A nanobody against a helical face of eel interferon a3-like

A protein surface that mixes charged and hydrophobic side chains poses an awkward chemical problem. A binder must cover the nonpolar patches while providing partners for the charges it takes away from water. The site considered here is such a surface, a mostly helical face of interferon a3-like from Anguilla, and the binder is a 118-residue nanobody. All structures are predictions, and every statement about binding is computed from them rather than measured.

The target sequence, possibly one domain of the protein, is: MGGDITDARVHVPFPKTLYTSIHKAQVDDKVKFVHASIDQIIKLFDGNLDAVTWNRLKLEHFLIILDRQSRELQKCVSSASKYEKRLNRYFRKLKKNILKQRKYDAHSWELIRKEVLRHLQRLDLIMAATKTSVN

The starting nanobody is: QVQLVESGGGLVQPGGSLRLSCVDSRSISSRYRKNWYRQAPGKERELVAALGTDGDAWYADSVKGRFTISRDNAKNTVYLQMRDLKPEDTAVYYCNLYSVVGLRSTPWGQGTQVTVSS

Numbering runs sequentially along each chain and follows no antibody scheme. In the starting model, the binder's CDR1 pairs Arg31 with target Asp39 and Asp67, and Arg33 with target Asp46. In CDR2, Thr53 hydrogen-bonds to that same Asp46, while Asp54 and Asp56 meet target Arg92 and Lys95. CDR3 lays Val100, Val101 and Leu103 against the target and pairs Arg104 with target Glu60. All substitutions are in the binder, and each variant is compared with the baseline, the best design up to that point.

The first variant, p.Leu103Asn, replaces a CDR3 leucine that rests against target Arg56, Leu59 and Glu60. The prediction flags a large loss of affinity. No reliable binding pose emerges, so the new contacts are unknown. Asparagine is close to leucine in size but polar, which suggests that this spot needs a hydrocarbon surface.

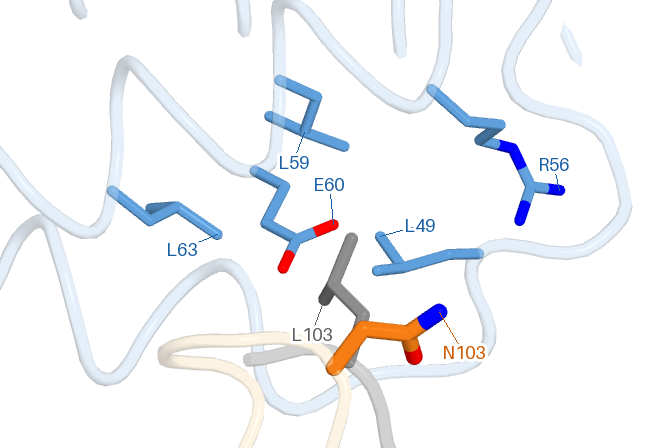
The site of p.Leu103Asn near target Leu49, Arg56, Leu59, Glu60 and Leu63, with the old side chain gray, the new one orange and target residues blue. Dashes in these pictures mark polar contacts in a single prediction; a bond that most other predictions lack is treated as absent in the text.

Next door, p.Gly102Asn adds a side chain where glycine only grazes target Glu60. With this substitution, the modelled complex stays about as stable as before. Asn102 brushes target Glu60 and Ile64, apparently too lightly to matter, and the variant is set aside.

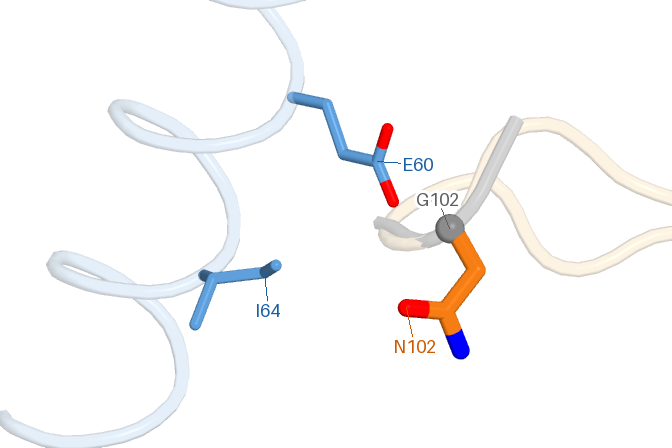
The p.Gly102Asn substitution beside target Glu60 and Ile64.

In CDR2, p.Thr53Tyr alters a threonine that lies against target Asp46 and hydrogen-bonds to it through both backbone and side chain. Afterwards, the binder is predicted to hold the target more loosely than the baseline does. Tyr53 keeps the backbone bond and packing, and reaches target Lys43, but the side-chain bond to Asp46 disappears, as does the salt bridge from binder Asp56 to target Arg92. The ring probably carries its hydroxyl too far out to serve the aspartate.

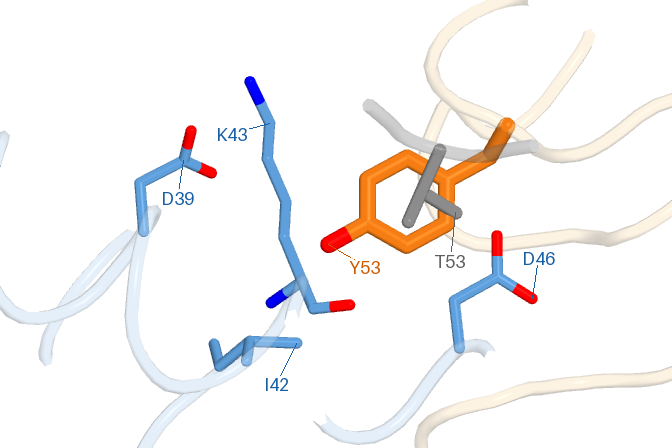
The p.Thr53Tyr substitution with target Asp39, Ile42, Lys43 and Asp46.

The pair p.Ser30Asp/p.Gly102Arg changes two residues in slight contact with the target, at Asp39 and Glu60 respectively. The prediction points to a gain in affinity, and this variant becomes the baseline. Arg102 packs against target Ile64, whereas Asp30 sits near the like charge of target Asp39. Arginine's long aliphatic stem offers a plausible explanation, but neither substitution is tested alone.

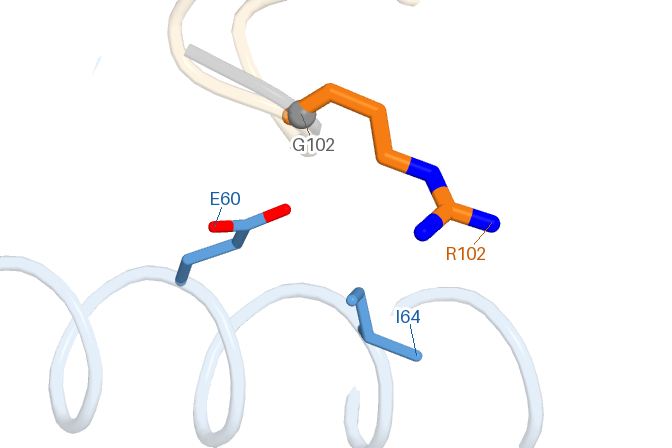
The p.Gly102Arg substitution beside target Glu60 and Ile64.

In CDR1, p.Ile28Phe replaces a residue with no lasting target contact. The computed strength of the complex is essentially unchanged. Phe28 finds no partner either, so the ring presumably has nothing to contribute, and it is not retained.

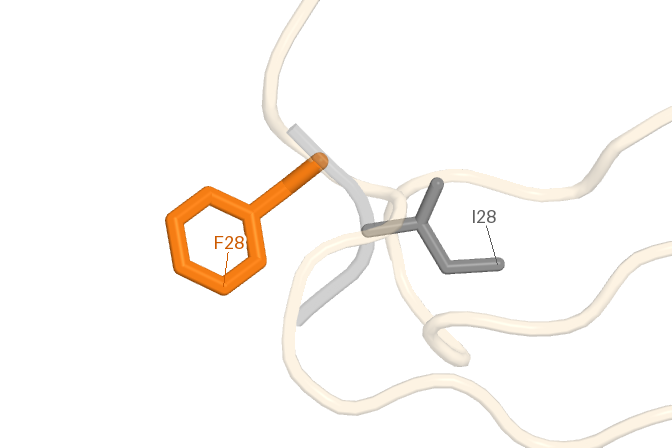
The p.Ile28Phe substitution, with no target residue near enough to draw.

The variant p.Val100Thr exchanges a methyl for a hydroxyl on a CDR3 valine lying against target Phe45 and Asp46. The binder's predicted grip is looser than the baseline's. Thr100 still touches Asp46 but loses Phe45. Since the two side chains have nearly the same shape, polarity beside the aromatic ring is the likely cause.

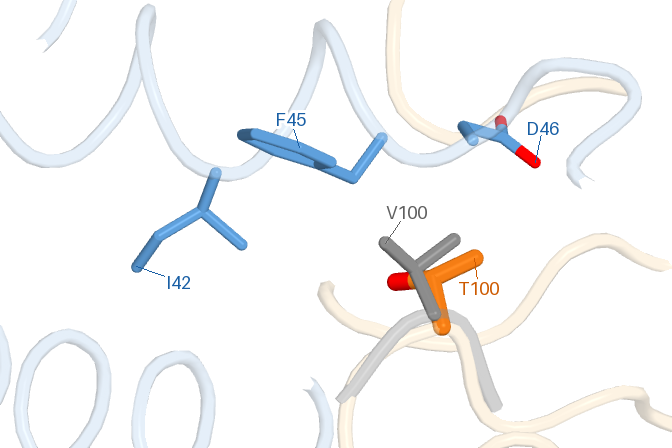
The p.Val100Thr substitution with target Ile42, Phe45 and Asp46.

With p.Thr53Trp, the threonine bonded to target Asp46 gives way to an indole. A loss of affinity is predicted. Trp53 lies against target Lys43 and abandons Asp46, while binder Asp54 and Asp56 lose their bridges to target Lys95 and Arg92 respectively. Binder Arg31 also comes near the like charge of target Arg71. As with tyrosine, bulk here seems to unsettle neighbouring contacts.

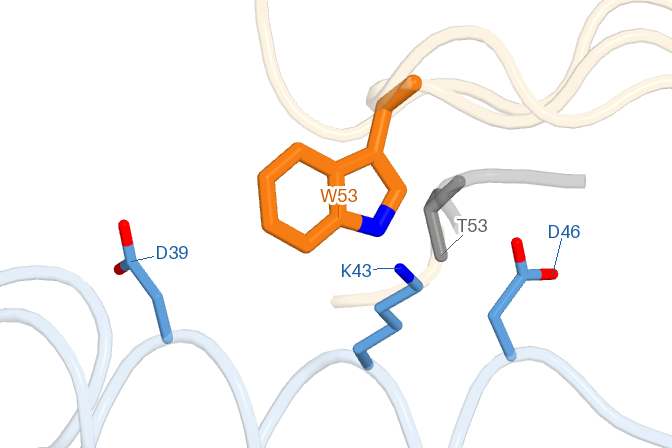
The p.Thr53Trp substitution with target Asp39, Lys43 and Asp46.

The substitution p.Leu103Asn then recurs on the current baseline, where the leucine contacts target Leu59 and Glu60. Owing to it, the modelled complex weakens sharply. This time a pose is obtained, in which Asn103 leaves both partners and merely skims target Leu49. A new salt bridge from binder Asp30 to target Lys43 evidently cannot make up for the lost packing.

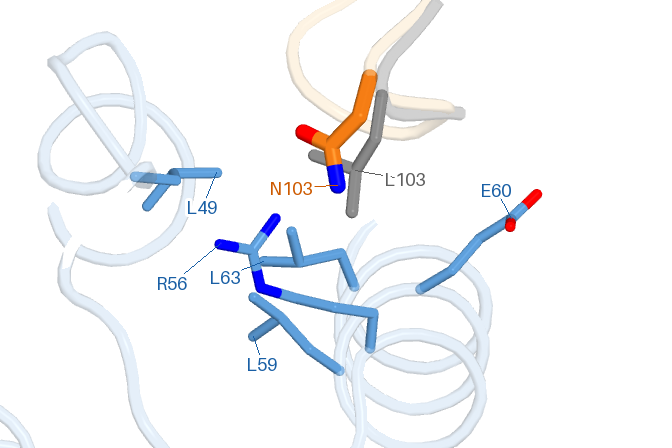
The p.Leu103Asn substitution with target Leu49, Arg56, Leu59, Glu60 and Leu63.

The variant p.Trp58Asn removes a CDR2 tryptophan that has no consistent contact with the target. The binder is now expected to hold on more tightly, and the substitution joins the baseline. Asn58 makes no consistent contact either, so the contacts leave this gain unexplained.

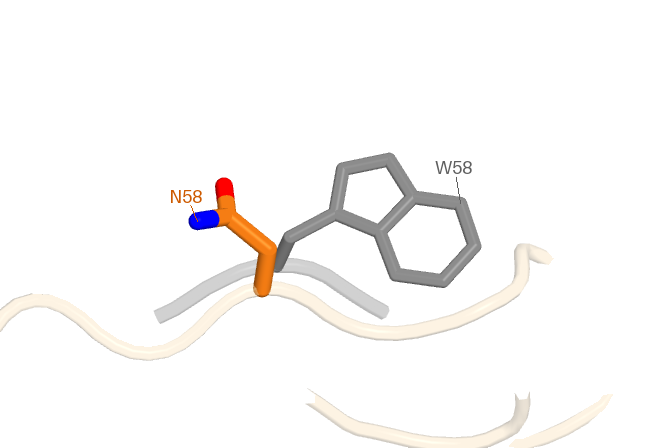
The p.Trp58Asn substitution, with no target residue near enough to draw.

In p.Asp30His/p.Arg33Thr, CDR1 gives up both the aspartate near target Asp39 and the arginine bridged to target Asp46. The prediction signals a severe loss of affinity, and no trustworthy pose is found. Threonine is neutral and too short to stand in for arginine, so the missing bridge is a reasonable suspect, although His30 may share the blame.

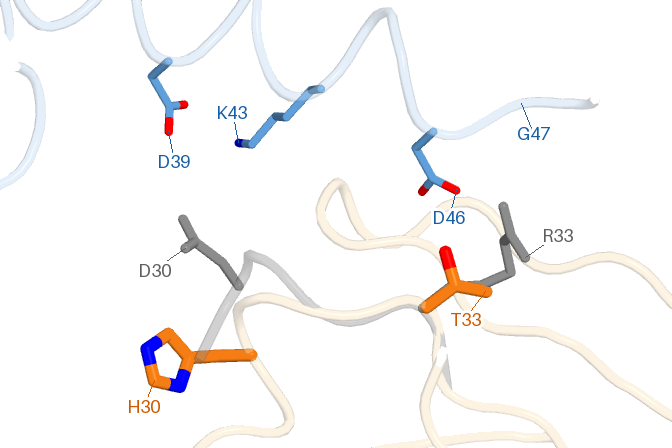
The p.Asp30His/p.Arg33Thr variant laid onto the earlier design's pose, with target Asp39, Lys43, Asp46 and Gly47.

The pair p.Ser29Leu/p.Leu103Tyr replaces a serine that grazes target Arg71 and the leucine seated on target Leu59, Glu60 and Leu63. Together they weaken the computed complex greatly. Leu29 has no stable partner. Tyr103 lies against target Leu49, Glu60 and Leu63 but misses Leu59. Binder Arg31 gains packing on target Asp67, while binder Asp56 loses its bridge to target Arg92. A long, flat ring may fit this patch poorly, though its effect is not isolated.

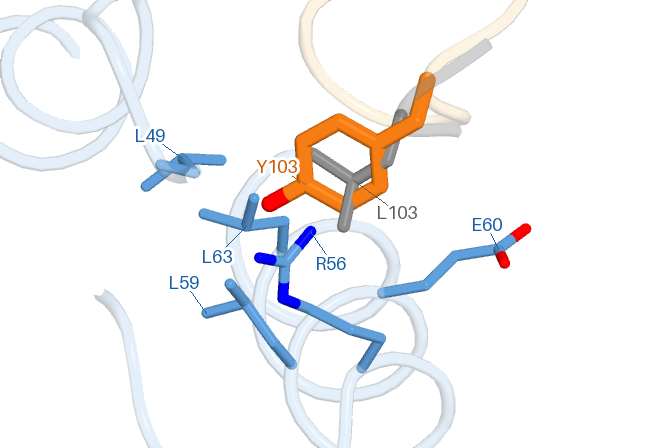
The p.Leu103Tyr substitution with target Leu49, Arg56, Leu59, Glu60 and Leu63.

The variant p.Arg33Phe/p.Arg102Lys changes two arginines, one bridged to target Asp46 and the other resting on target Ile64. The binder is predicted to hold on far more loosely than the baseline, with no dependable pose. Lysine preserves charge whereas phenylalanine does not, which again casts suspicion on the removal of Arg33, without proving it responsible.

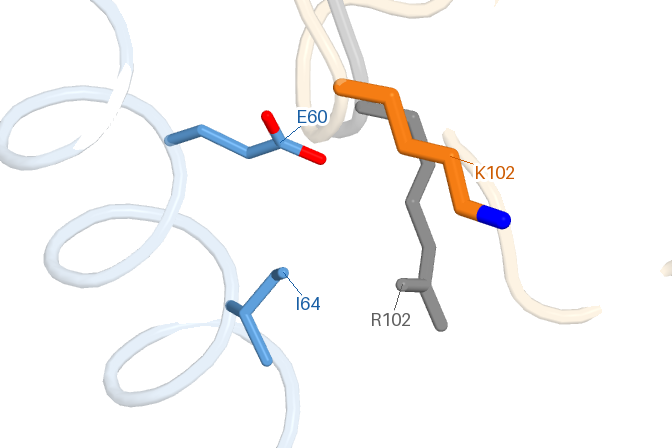
The p.Arg102Lys substitution beside target Glu60 and Ile64.

In p.Arg31Tyr/p.Thr53Ser, the outgoing arginine bridges target Asp39 and Asp67, covers Ile42 and hydrogen-bonds to Ser70, while the threonine engages target Asp46. The prediction indicates little change in affinity, and the baseline stands. Tyr31 trades the salt bridges for a hydrogen bond to target Asp39, keeps the bond to Ser70, and packs against Asp39, Ile42 and Lys43. Ser53 preserves the hydrogen bonds to Asp46, and binder Asp56 gains a bridge to target Lys100. Both replacements seem to supply enough of the original function, although opposing effects could be cancelling.

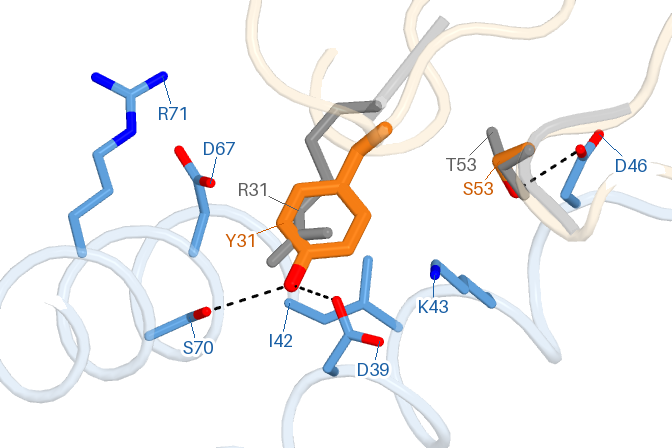
The p.Arg31Tyr/p.Thr53Ser substitutions with target Asp39, Ile42, Lys43, Asp46, Asp67, Ser70 and Arg71.

The pair p.Gly52Ala/p.Leu103Ile alters a glycine at the fringe of target Asp46 and the leucine on target Leu59, Glu60 and Leu63. Owing to these substitutions, the modelled complex strengthens, and both enter the baseline. Ile103 keeps the leucine's partners and adds target Leu49, while Ala52 lightly touches target Asp46 and Lys95. Binder Asp30 now packs and pairs with target Lys43, and binder Arg33 packs against Asp46. Fuller coverage of the leucine patch may explain the gain, but alanine could also help by stiffening CDR2.

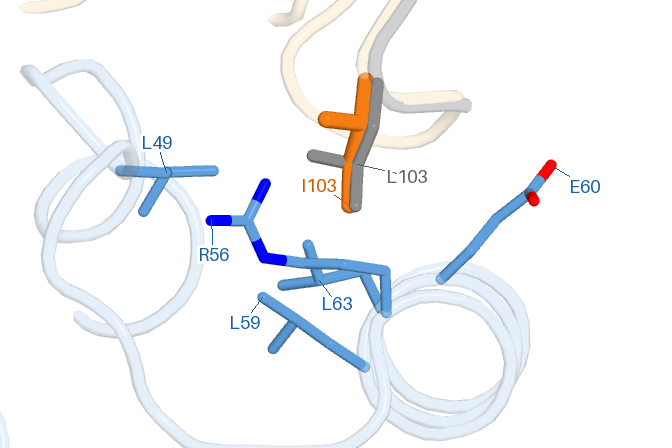
The p.Leu103Ile substitution with target Leu49, Arg56, Leu59, Glu60 and Leu63.

The variant p.Thr53Glu/p.Arg102His replaces the threonine bonded to target Asp46 and an arginine that, in this baseline, both covers target Ile64 and bridges to Glu60. The predicted hold is far looser than the baseline's. Glu53 leaves Asp46 for target Lys43, and His102 keeps Ile64 but only hydrogen-bonds to Glu60. Binder Asp30 loses target Lys43, and binder Asp56 exchanges its bridge to target Arg92 for one to Lys100. Repulsion between Glu53 and Asp46 and the lost ion pair at Glu60 may both contribute.

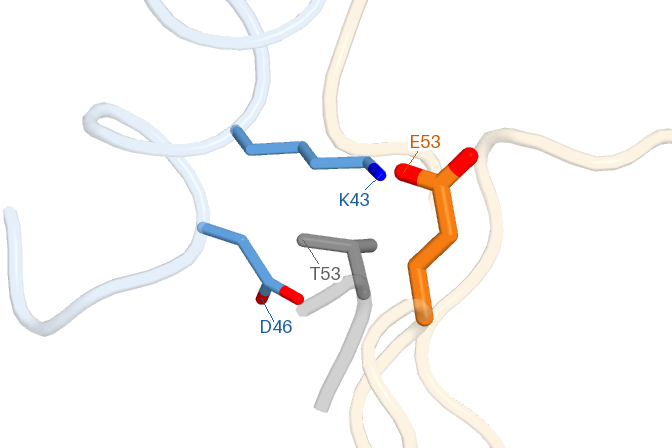
The p.Thr53Glu substitution with target Lys43 and Asp46.

The best design overall is therefore p.Ser30Asp/p.Gly52Ala/p.Trp58Asn/p.Gly102Arg/p.Leu103Ile. Its interface is modelled with confidence, and it is predicted to bind far better than the starting nanobody.

Its sequence is: QVQLVESGGGLVQPGGSLRLSCVDSRSISDRYRKNWYRQAPGKERELVAALATDGDANYADSVKGRFTISRDNAKNTVYLQMRDLKPEDTAVYYCNLYSVVRIRSTPWGQGTQVTVSS

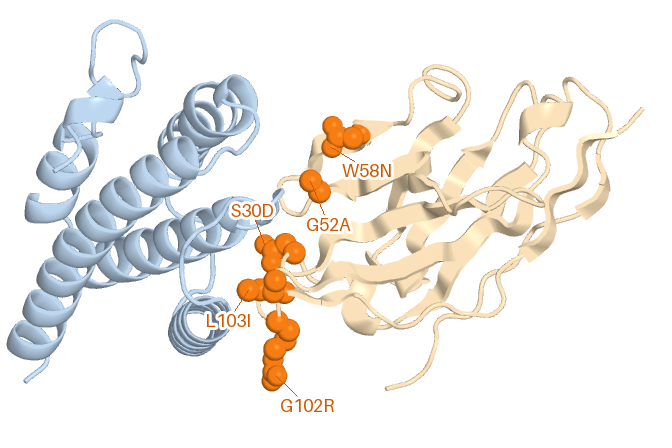
The final complex, with the target pale blue, the binder pale orange and side chains that differ from the start as orange spheres.

For this target, the predictions favor a nonpolar CDR3 flanked by matched charges. Binder position 103 does best with a branched aliphatic side chain over target Leu49, Leu59 and Leu63, and position 100 with valine against target Phe45. Val101, never varied, covers target Leu63 and Ile64, and Arg102 can serve both target Ile64 and Glu60. Target Asp46 appears to want a positive partner at binder position 33 and a small hydroxyl-bearing residue at 53. Position 31 accommodates arginine or, at least alongside Ser53, tyrosine, while binder aspartates at 30, 54 and 56 meet target Lys43, Arg92 and Lys95. The predictions disfavor polar replacements at 100 and 103 and large rings at 53. Less certainly, because the evidence comes from paired substitutions, they also argue against tyrosine at 103, an acid at 53 and the removal of Arg33.